The target is a fimbrial protein from Enterobacteriaceae.

Target sequence: MIRRPLFSILLLGATMTLAHADTNTGSVTVSGNLLASACTLTSGSELDFNLEQVSRSDLPDVGSTFGRLEQDIELSCDEGTLVYMTVNGDTESDDNTIIKNAGDAGGVGLQLLDVTDNNTPVEIGTRWMLVNGAKATETIPLAAQYIRTGELSSGTVEASATYTLDYE

Starting minibinder sequence: QIFYDKKNGRLKQMGLIIISAKGDDDNDDDYLFYADNNDKTKEKFRKKFKEEVEKFEKEMKKKSQ

Predicted complex (target, then binder):
Amino acid sequence: MIRRPLFSILLLGATMTLAHADTNTGSVTVSGNLLASACTLTSGSELDFNLEQVSRSDLPDVGSTFGRLEQDIELSCDEGTLVYMTVNGDTESDDNTIIKNAGDAGGVGLQLLDVTDNNTPVEIGTRWMLVNGAKATETIPLAAQYIRTGELSSGTVEASATYTLDYE
Amino acid sequence: QIFYDKKNGRLKQMGLIIISAKGDDDNDDDYLFYADNNDKTKEKFRKKFKEEVEKFEKEMKKKSQ
């Protein structure tokens, strides 16, 4: 009994805490370029969306969207690479698809859209598969738009977000 | 810049997204939104982004030691 609980529990506990994924994820140290599939950003790391001018009638209701504009991410990849994306930023407290305006205009936020997934709004803080098996060259459209969140007031609209690409 | 995430065994790369309205504060009265066309606003976002990259780099170095 003492032999089984102390020995087995410690070994199982260590195995369970390092449940294959933890052990495997920590076992590779990359000092060269050959251990993982990857892509290179060829479009540069900054995406700049300059949205068109808006009249009050373009955003008639809360939840109305307007001014959709595309920008491309361009990648040069090892063929077959899986590409994952996460976008982080400051969001509306009740909707993680809406990036807060850092300017002084009221009643408006900003959304990013996954163009290849029927313009589905991107959930901020959620990692998703952007490319399932990359070609040597990938061009991936992302879009941005206004969304009305409340009473509109004129002013500045400007925001930023950070994105992360990771590869398998 | 590319980082190695030891915990997940993946390479990571960070980038910046800027979203702004066109036009400046001398627009037609019919338009609601504008941005400061001053490069200062974009440089403020780039500075904040560089700070986030440095923070992430420090975290990756701690985990690799």

All structures and binding effects described here are predicted by computation, not measured in a laboratory.

Q: What do Phe33Trp, Ala35Val and Lys42Tyr do to the starting binder?

A: Predicted affinity is much lower, so the starting design stays. In the binder's loop, Phe33 sits among the target's Val54, Leu59, Ala105, Val108, Tyr146 and Val157. Tryptophan keeps most of these neighbours but loses Tyr146, perhaps because it is too bulky to settle the same way. On the binder's helix, Tyr42 replaces a salt bridge to target Asp48 with a hydrogen bond and packing, while position 35 stays peripheral.

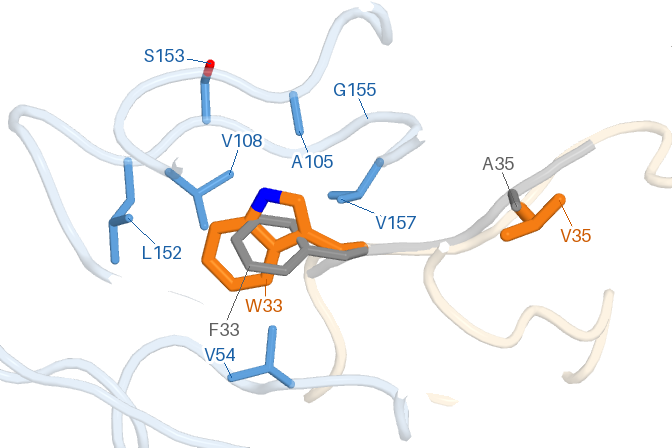
Phe33Trp and Ala35Val near target Val54, Val108 and Val157, with old side chains in gray, new ones in orange and target residues in blue. Here and below, any dashes link polar atoms that lie close in one sampled model; the text follows the consensus of the predictions, so the two can differ.

Q: How does a mutant with Lys22Asn, Leu32Met and Phe45Ile fare?

A: The set is predicted to be harmless, but brings no gain and is not kept. The binder's Asn22 and Met32 preserve the loop's backbone hydrogen bonds, and methionine lies against target Ser55, Arg56 and Leu152 as leucine did. On the helix, Ile45 retains target Ser160 but gives up Glu158 and Ala159, so some packing here appears dispensable.

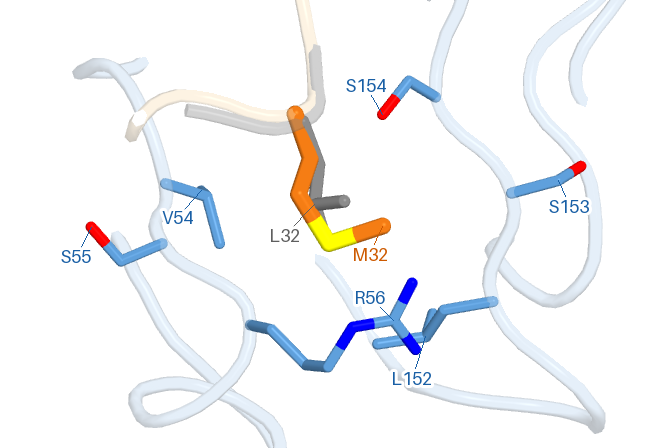
Leu32Met beside target Ser55, Arg56 and Leu152.

Q: What follows from Met14His, Leu16Lys and Ala35Leu?

A: This mutant is far inferior by the score and is dropped. Leu16, on the binder's second strand, had made backbone hydrogen bonds to target Ser45 and Leu47, while the binder's Met14 and Ala35 only grazed the surface. The mutant cannot be placed reliably on the target, so there are no new contacts to explain the loss.

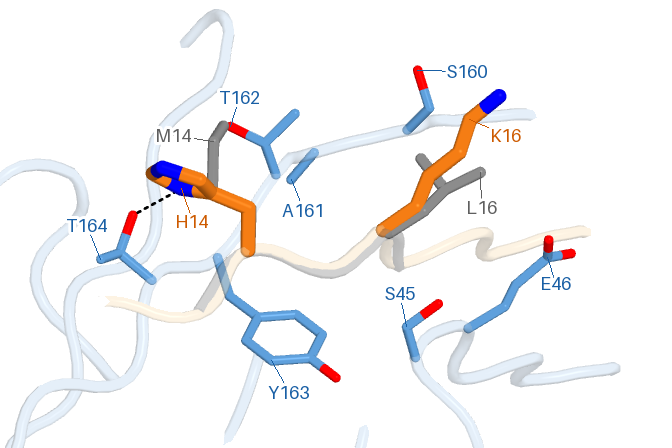
Leu16Lys and Met14His with target Ser45, Glu46, Thr162 and Thr164.

Q: And Ile17Met, Ile18Val and Tyr31Phe?

A: Predicted affinity is essentially unchanged, and the starting design stands. The binder's Ile17 points from the second strand into a hydrophobic groove. Methionine, also nonpolar, still reaches target Leu47, Phe49, Leu112 and Tyr163 there. The binder's Val18 loses contact with target Glu46 but keeps its backbone pairing. In the loop, Phe31 meets target Gln53 and Val54 just as tyrosine did, suggesting that the hydroxyl adds little.

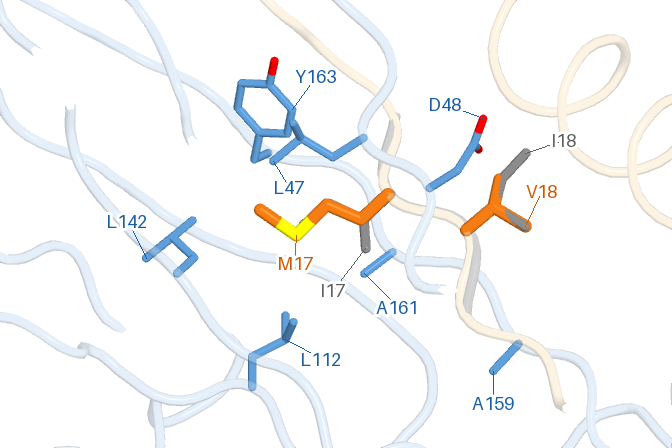
Ile17Met and Ile18Val among target Leu47, Asp48, Leu112 and Tyr163.

Q: What is the effect of Arg10Tyr, Ile17Leu and Leu32Thr?

A: Together they are predicted to be harmful, and none is retained. Replacing Arg10 on the binder's second strand removes salt bridges to target Asp166 and Glu168. Leucine at 17 no longer reaches target Phe49 or Leu112, and the shorter threonine at 32 loses target Leu152, although it hydrogen bonds to the backbone of target Arg56. Any of these losses could contribute.

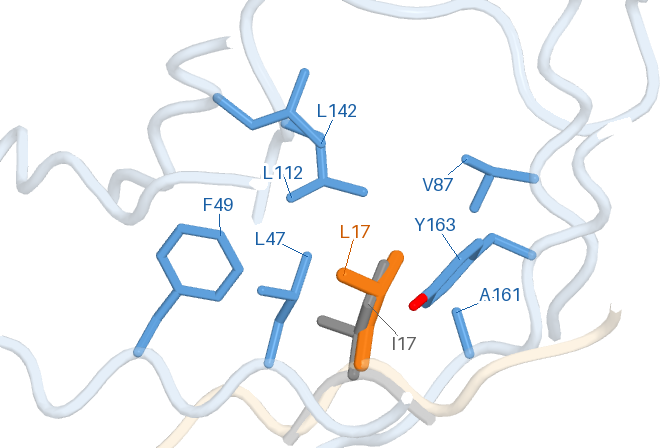
Ile17Leu surrounded by target Leu47, Phe49, Val87, Leu112 and Tyr163.

Q: How does the binder respond to Tyr34Ser, Phe45Asp and Arg46Asn?

A: Its predicted affinity is far lower, so the mutant is set aside. In the loop, Ser34 keeps the backbone bonds but lacks the ring that covered target Gly155 and Thr156. On the helix, Asp45 trades packing for a negative charge beside target Glu158, and Asn46 loses the salt bridge to target Glu46. Lost packing and a poorer charge match probably add up.

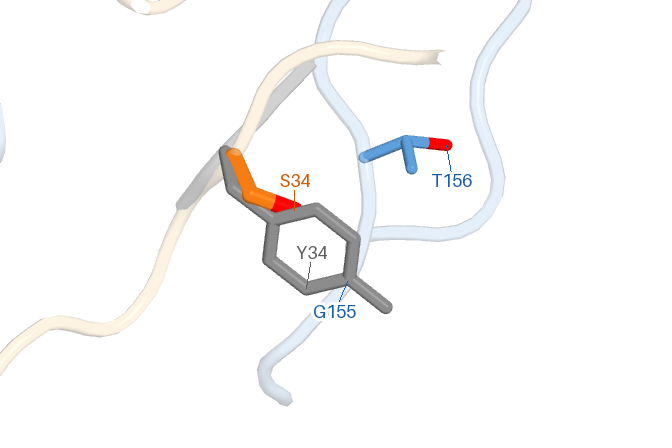
Tyr34Ser next to target Gly155 and Thr156.

Q: What about Lys6Arg, Leu32Thr and Tyr34Trp?

A: The mutant is inferior by the score and goes no further. Binder position 6 has no lasting contact either way. Trp34 still lies along the target, but Thr32 loses leucine's packing and its backbone bonds to target Val54 and Gly155. Both mutants carrying Leu32Thr fall behind while the one with methionine holds level, hinting that this position needs a longer nonpolar side chain.

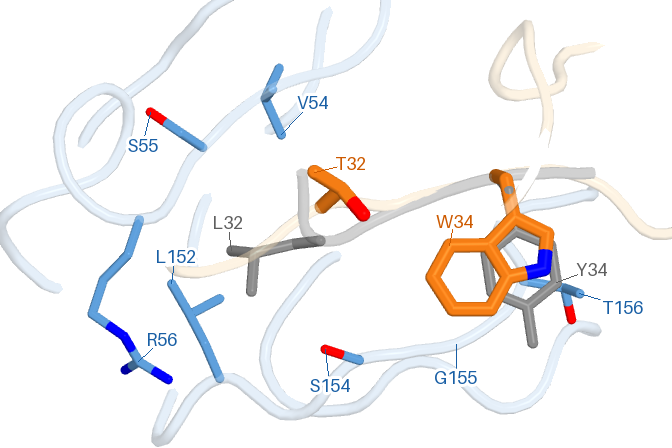
Leu32Thr and Tyr34Trp with target Val54, Leu152, Gly155 and Thr156.

Q: Where do Tyr31Phe, Lys42Glu and Arg46Glu lead?

A: To lower predicted affinity, leaving the starting design in place. The binder's Phe31 preserves the old contacts, as it did before. The helix, however, loses its salt bridges to target Asp48 and Glu46 and now presents glutamates to those same acidic residues. Repulsion is the likeliest explanation.

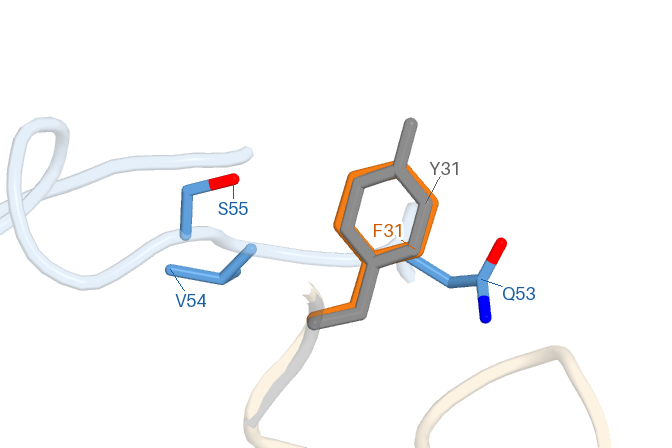
Tyr31Phe alongside target Gln53, Val54 and Ser55.

Q: What happens with Leu16Gln, Asn27Tyr and Ala35His?

A: The mutant is about level by the score and is not adopted. The binder's Gln16 keeps the backbone bonds to target Ser45 and Leu47 and adds a hydrogen bond to target Ser160. Position 16 seems to work mainly through its backbone, which would explain why a neutral polar side chain fits. Binder loop positions 27 and 35 make little contact before or after.

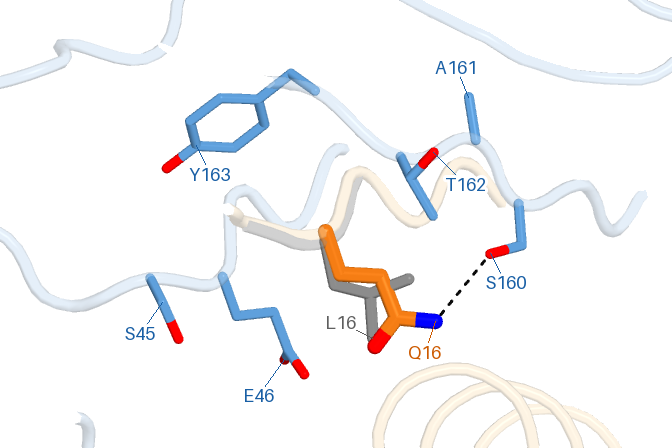
Leu16Gln near target Ser45, Glu46 and Ser160.

Q: How do Tyr4Glu, Ile17Lys and Asp30Ser affect the design?

A: They are predicted to be very harmful and are discarded. No dependable bound structure emerges, so only the old contacts offer clues. Tyr4, on the binder's first strand, rested on target Val30, and the binder's Asp30 was marginal. Ile17 filled the hydrophobic groove, where burying a charged lysine should be costly. That is a plausible cause, though it is not tested alone.

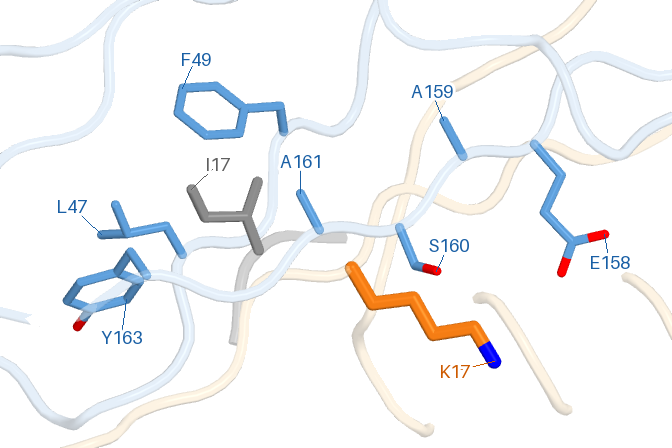
Ile17Lys with target Leu47, Phe49, Ala161 and Tyr163.

Q: What comes of Tyr4Trp, Tyr34Phe and Phe49Val?

A: Predicted affinity is much lower, and the mutations are left behind. The binder's Trp4 still touches target Val30, and its Phe34 reproduces tyrosine's contacts. The clearer change is on the helix, where the small Val49 loses the ring's contact with target Thr162. The binder's Thr41 and Lys42 also lose interactions, so the helix may sit less well.

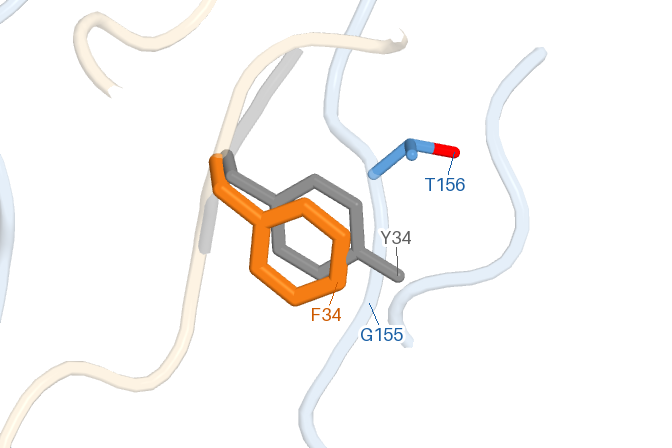
Tyr34Phe beside target Gly155 and Thr156.

Q: How does the combination of Leu11His, Ile18Asp and Phe33Tyr compare?

A: By the score it is far inferior, so nothing carries over. The binder's Asp18 maintains strand pairing but brings a negative charge near target Asp48 and Glu158. Tyrosine at 33 loses target Leu59 and Tyr146, possibly because its hydroxyl suits the nonpolar pocket poorly. New contacts from the strand's His11 to target Ala36 and Ala38 evidently do not compensate.

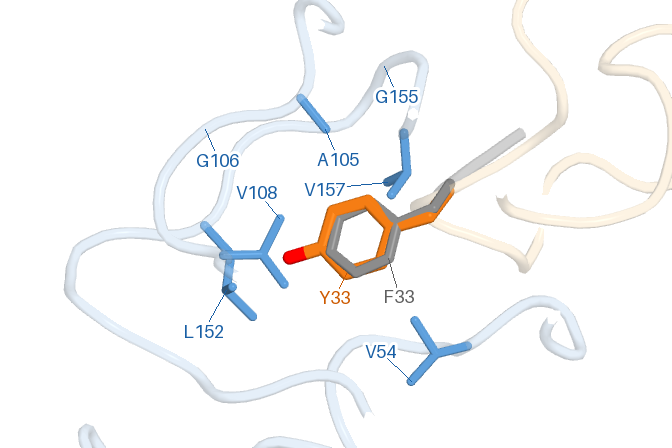
Phe33Tyr among target Val54, Ala105, Val108 and Val157.

Q: What do Ser20Val, Asn38Glu and Phe45Tyr bring?

A: Predicted affinity is higher, and this mutant becomes the best design so far. Valine, which favors strands, keeps the backbone bonds at binder position 20 and swaps a hydrogen bond to target Asn50 for packing. The helix's Tyr45 retains the ring contacts and adds a hydrogen bond to target Glu158, while its Glu38 only brushes target Asn50. The binder's Lys44 and Arg46 also gain salt bridges to target Glu158 and Asp48, respectively. The credit cannot be assigned to one mutation.

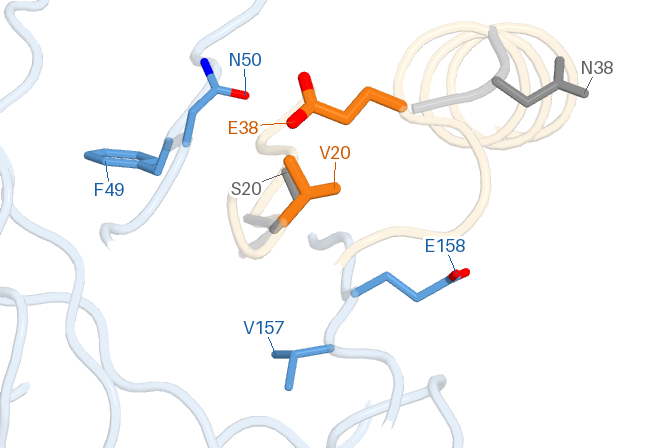
Ser20Val and Asn38Glu near target Phe49, Asn50 and Glu158.

Q: On that background, what is the effect of Gln13Asn, Met14Phe and Ala21Pro?

A: These second-strand mutations are predicted to be harmless, with no real advantage, and are not taken up. The binder's Asn13 keeps glutamine's hydrogen bonds to target Leu165 and Tyr167, and its Phe14 settles against target Thr164. Proline, which has no amide hydrogen, exchanges position 21's backbone bond to target Val157 for packing. Gains and losses may cancel.

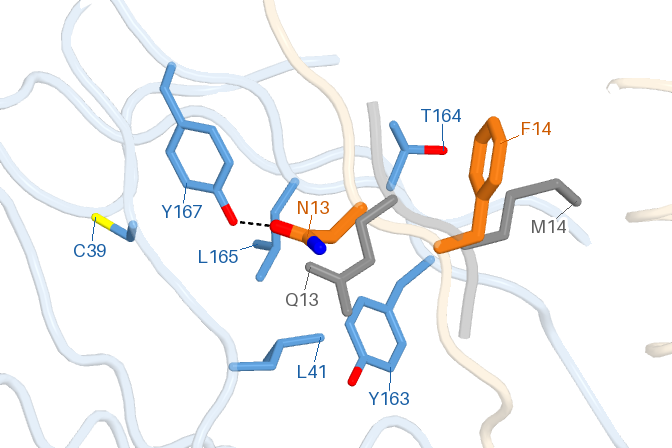
Gln13Asn and Met14Phe with target Leu41, Thr164 and Tyr167.

Q: What if Met14Phe and Ala21Pro come with Lys12Phe instead?

A: This mutant is superior by the score, and all three mutations join the best design so far. The binder's Lys12 hardly met the target, whereas phenylalanine there contacts target His20, Thr25, Thr164 and Asp166. On the same face of the strand, Phe14 now reaches target Leu18 and His20 as well as Thr164, and the binder's Pro21 again rests on target Val157. Comparison with the previous mutant points to Phe12, perhaps acting with Phe14 against the target's N-terminal segment, although the two mutants also differ at position 13.

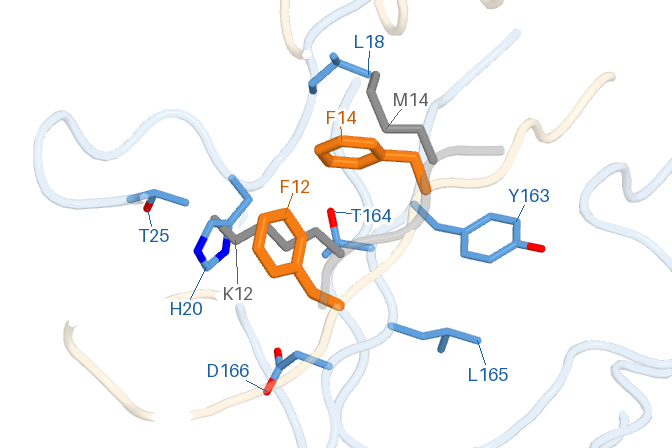
Lys12Phe and Met14Phe beside target Leu18, His20, Thr25 and Thr164.

Q: How do Gln1Val, Gln13Asn and Phe33Leu fare on top of those?

A: Predicted affinity is lower, so they are not kept. The binder's Val1 only skims target Ser45, and its Asn13 holds the same contacts as glutamine, though neighbouring Leu11 loses a backbone bond to target Tyr167. Leucine at 33 gains a backbone bond to target Val54 but no longer reaches target Leu59 or Ala105, suggesting that it underfills the pocket.

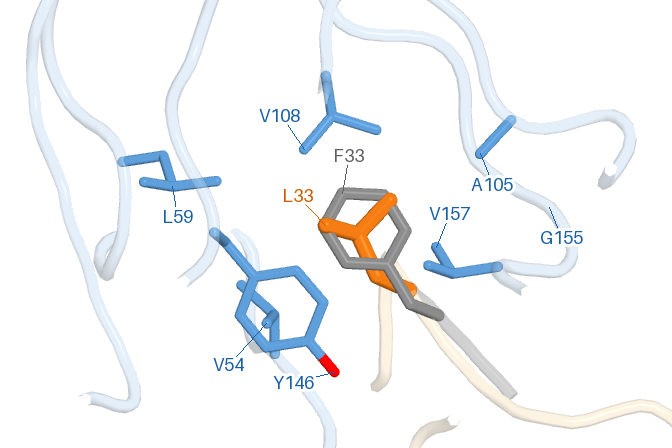
Phe33Leu among target Val54, Leu59, Ala105 and Tyr146.

The best design overall carries Lys12Phe, Met14Phe, Ser20Val, Ala21Pro, Asn38Glu and Phe45Tyr. It is far superior to the start by the score, and its interface is predicted with confidence.

Final sequence: QIFYDKKNGRLFQFGLIIIVPKGDDDNDDDYLFYADNEDKTKEKYRKKFKEEVEKFEKEMKKKSQ

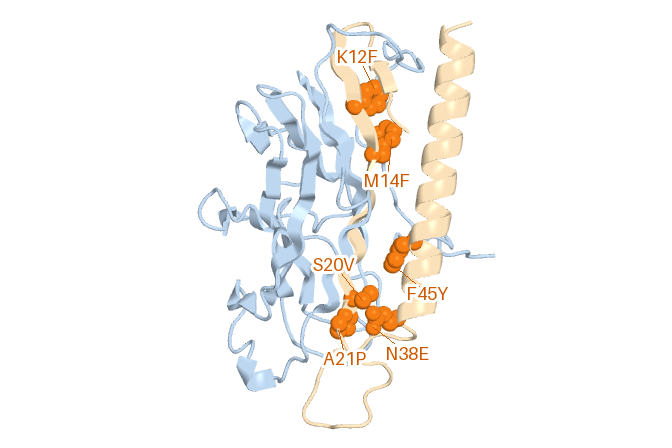
The whole final complex, with the target in pale blue, the binder in pale orange and side chains that differ from the start as orange spheres.

The predictions favor a binder whose second strand pairs through its backbone with target residues on both sides of the groove, placing the nonpolar Ile17 and Ile19 inside. Aromatic rings at binder positions 12 and 14 extend the interface toward target Leu18, His20 and Thr25. In the binder's loop, the preferred pattern is leucine or methionine at 32, phenylalanine at 33 and tyrosine at 34. The helix does best with tyrosine at 45, phenylalanine at 49, and positive charges at 42, 44 and 46 facing target Asp48, Glu158 and Glu46.

Because the mutations come in groups, the cautions are inferences. The predictions argue against a charge at binder position 17, acidic side chains at 18, 42, 45 or 46, and small residues at 32, 34 or 49. They also disfavor replacing the binder's Phe33, since larger, smaller and more polar substitutes all appear in mutants with lower predicted affinity.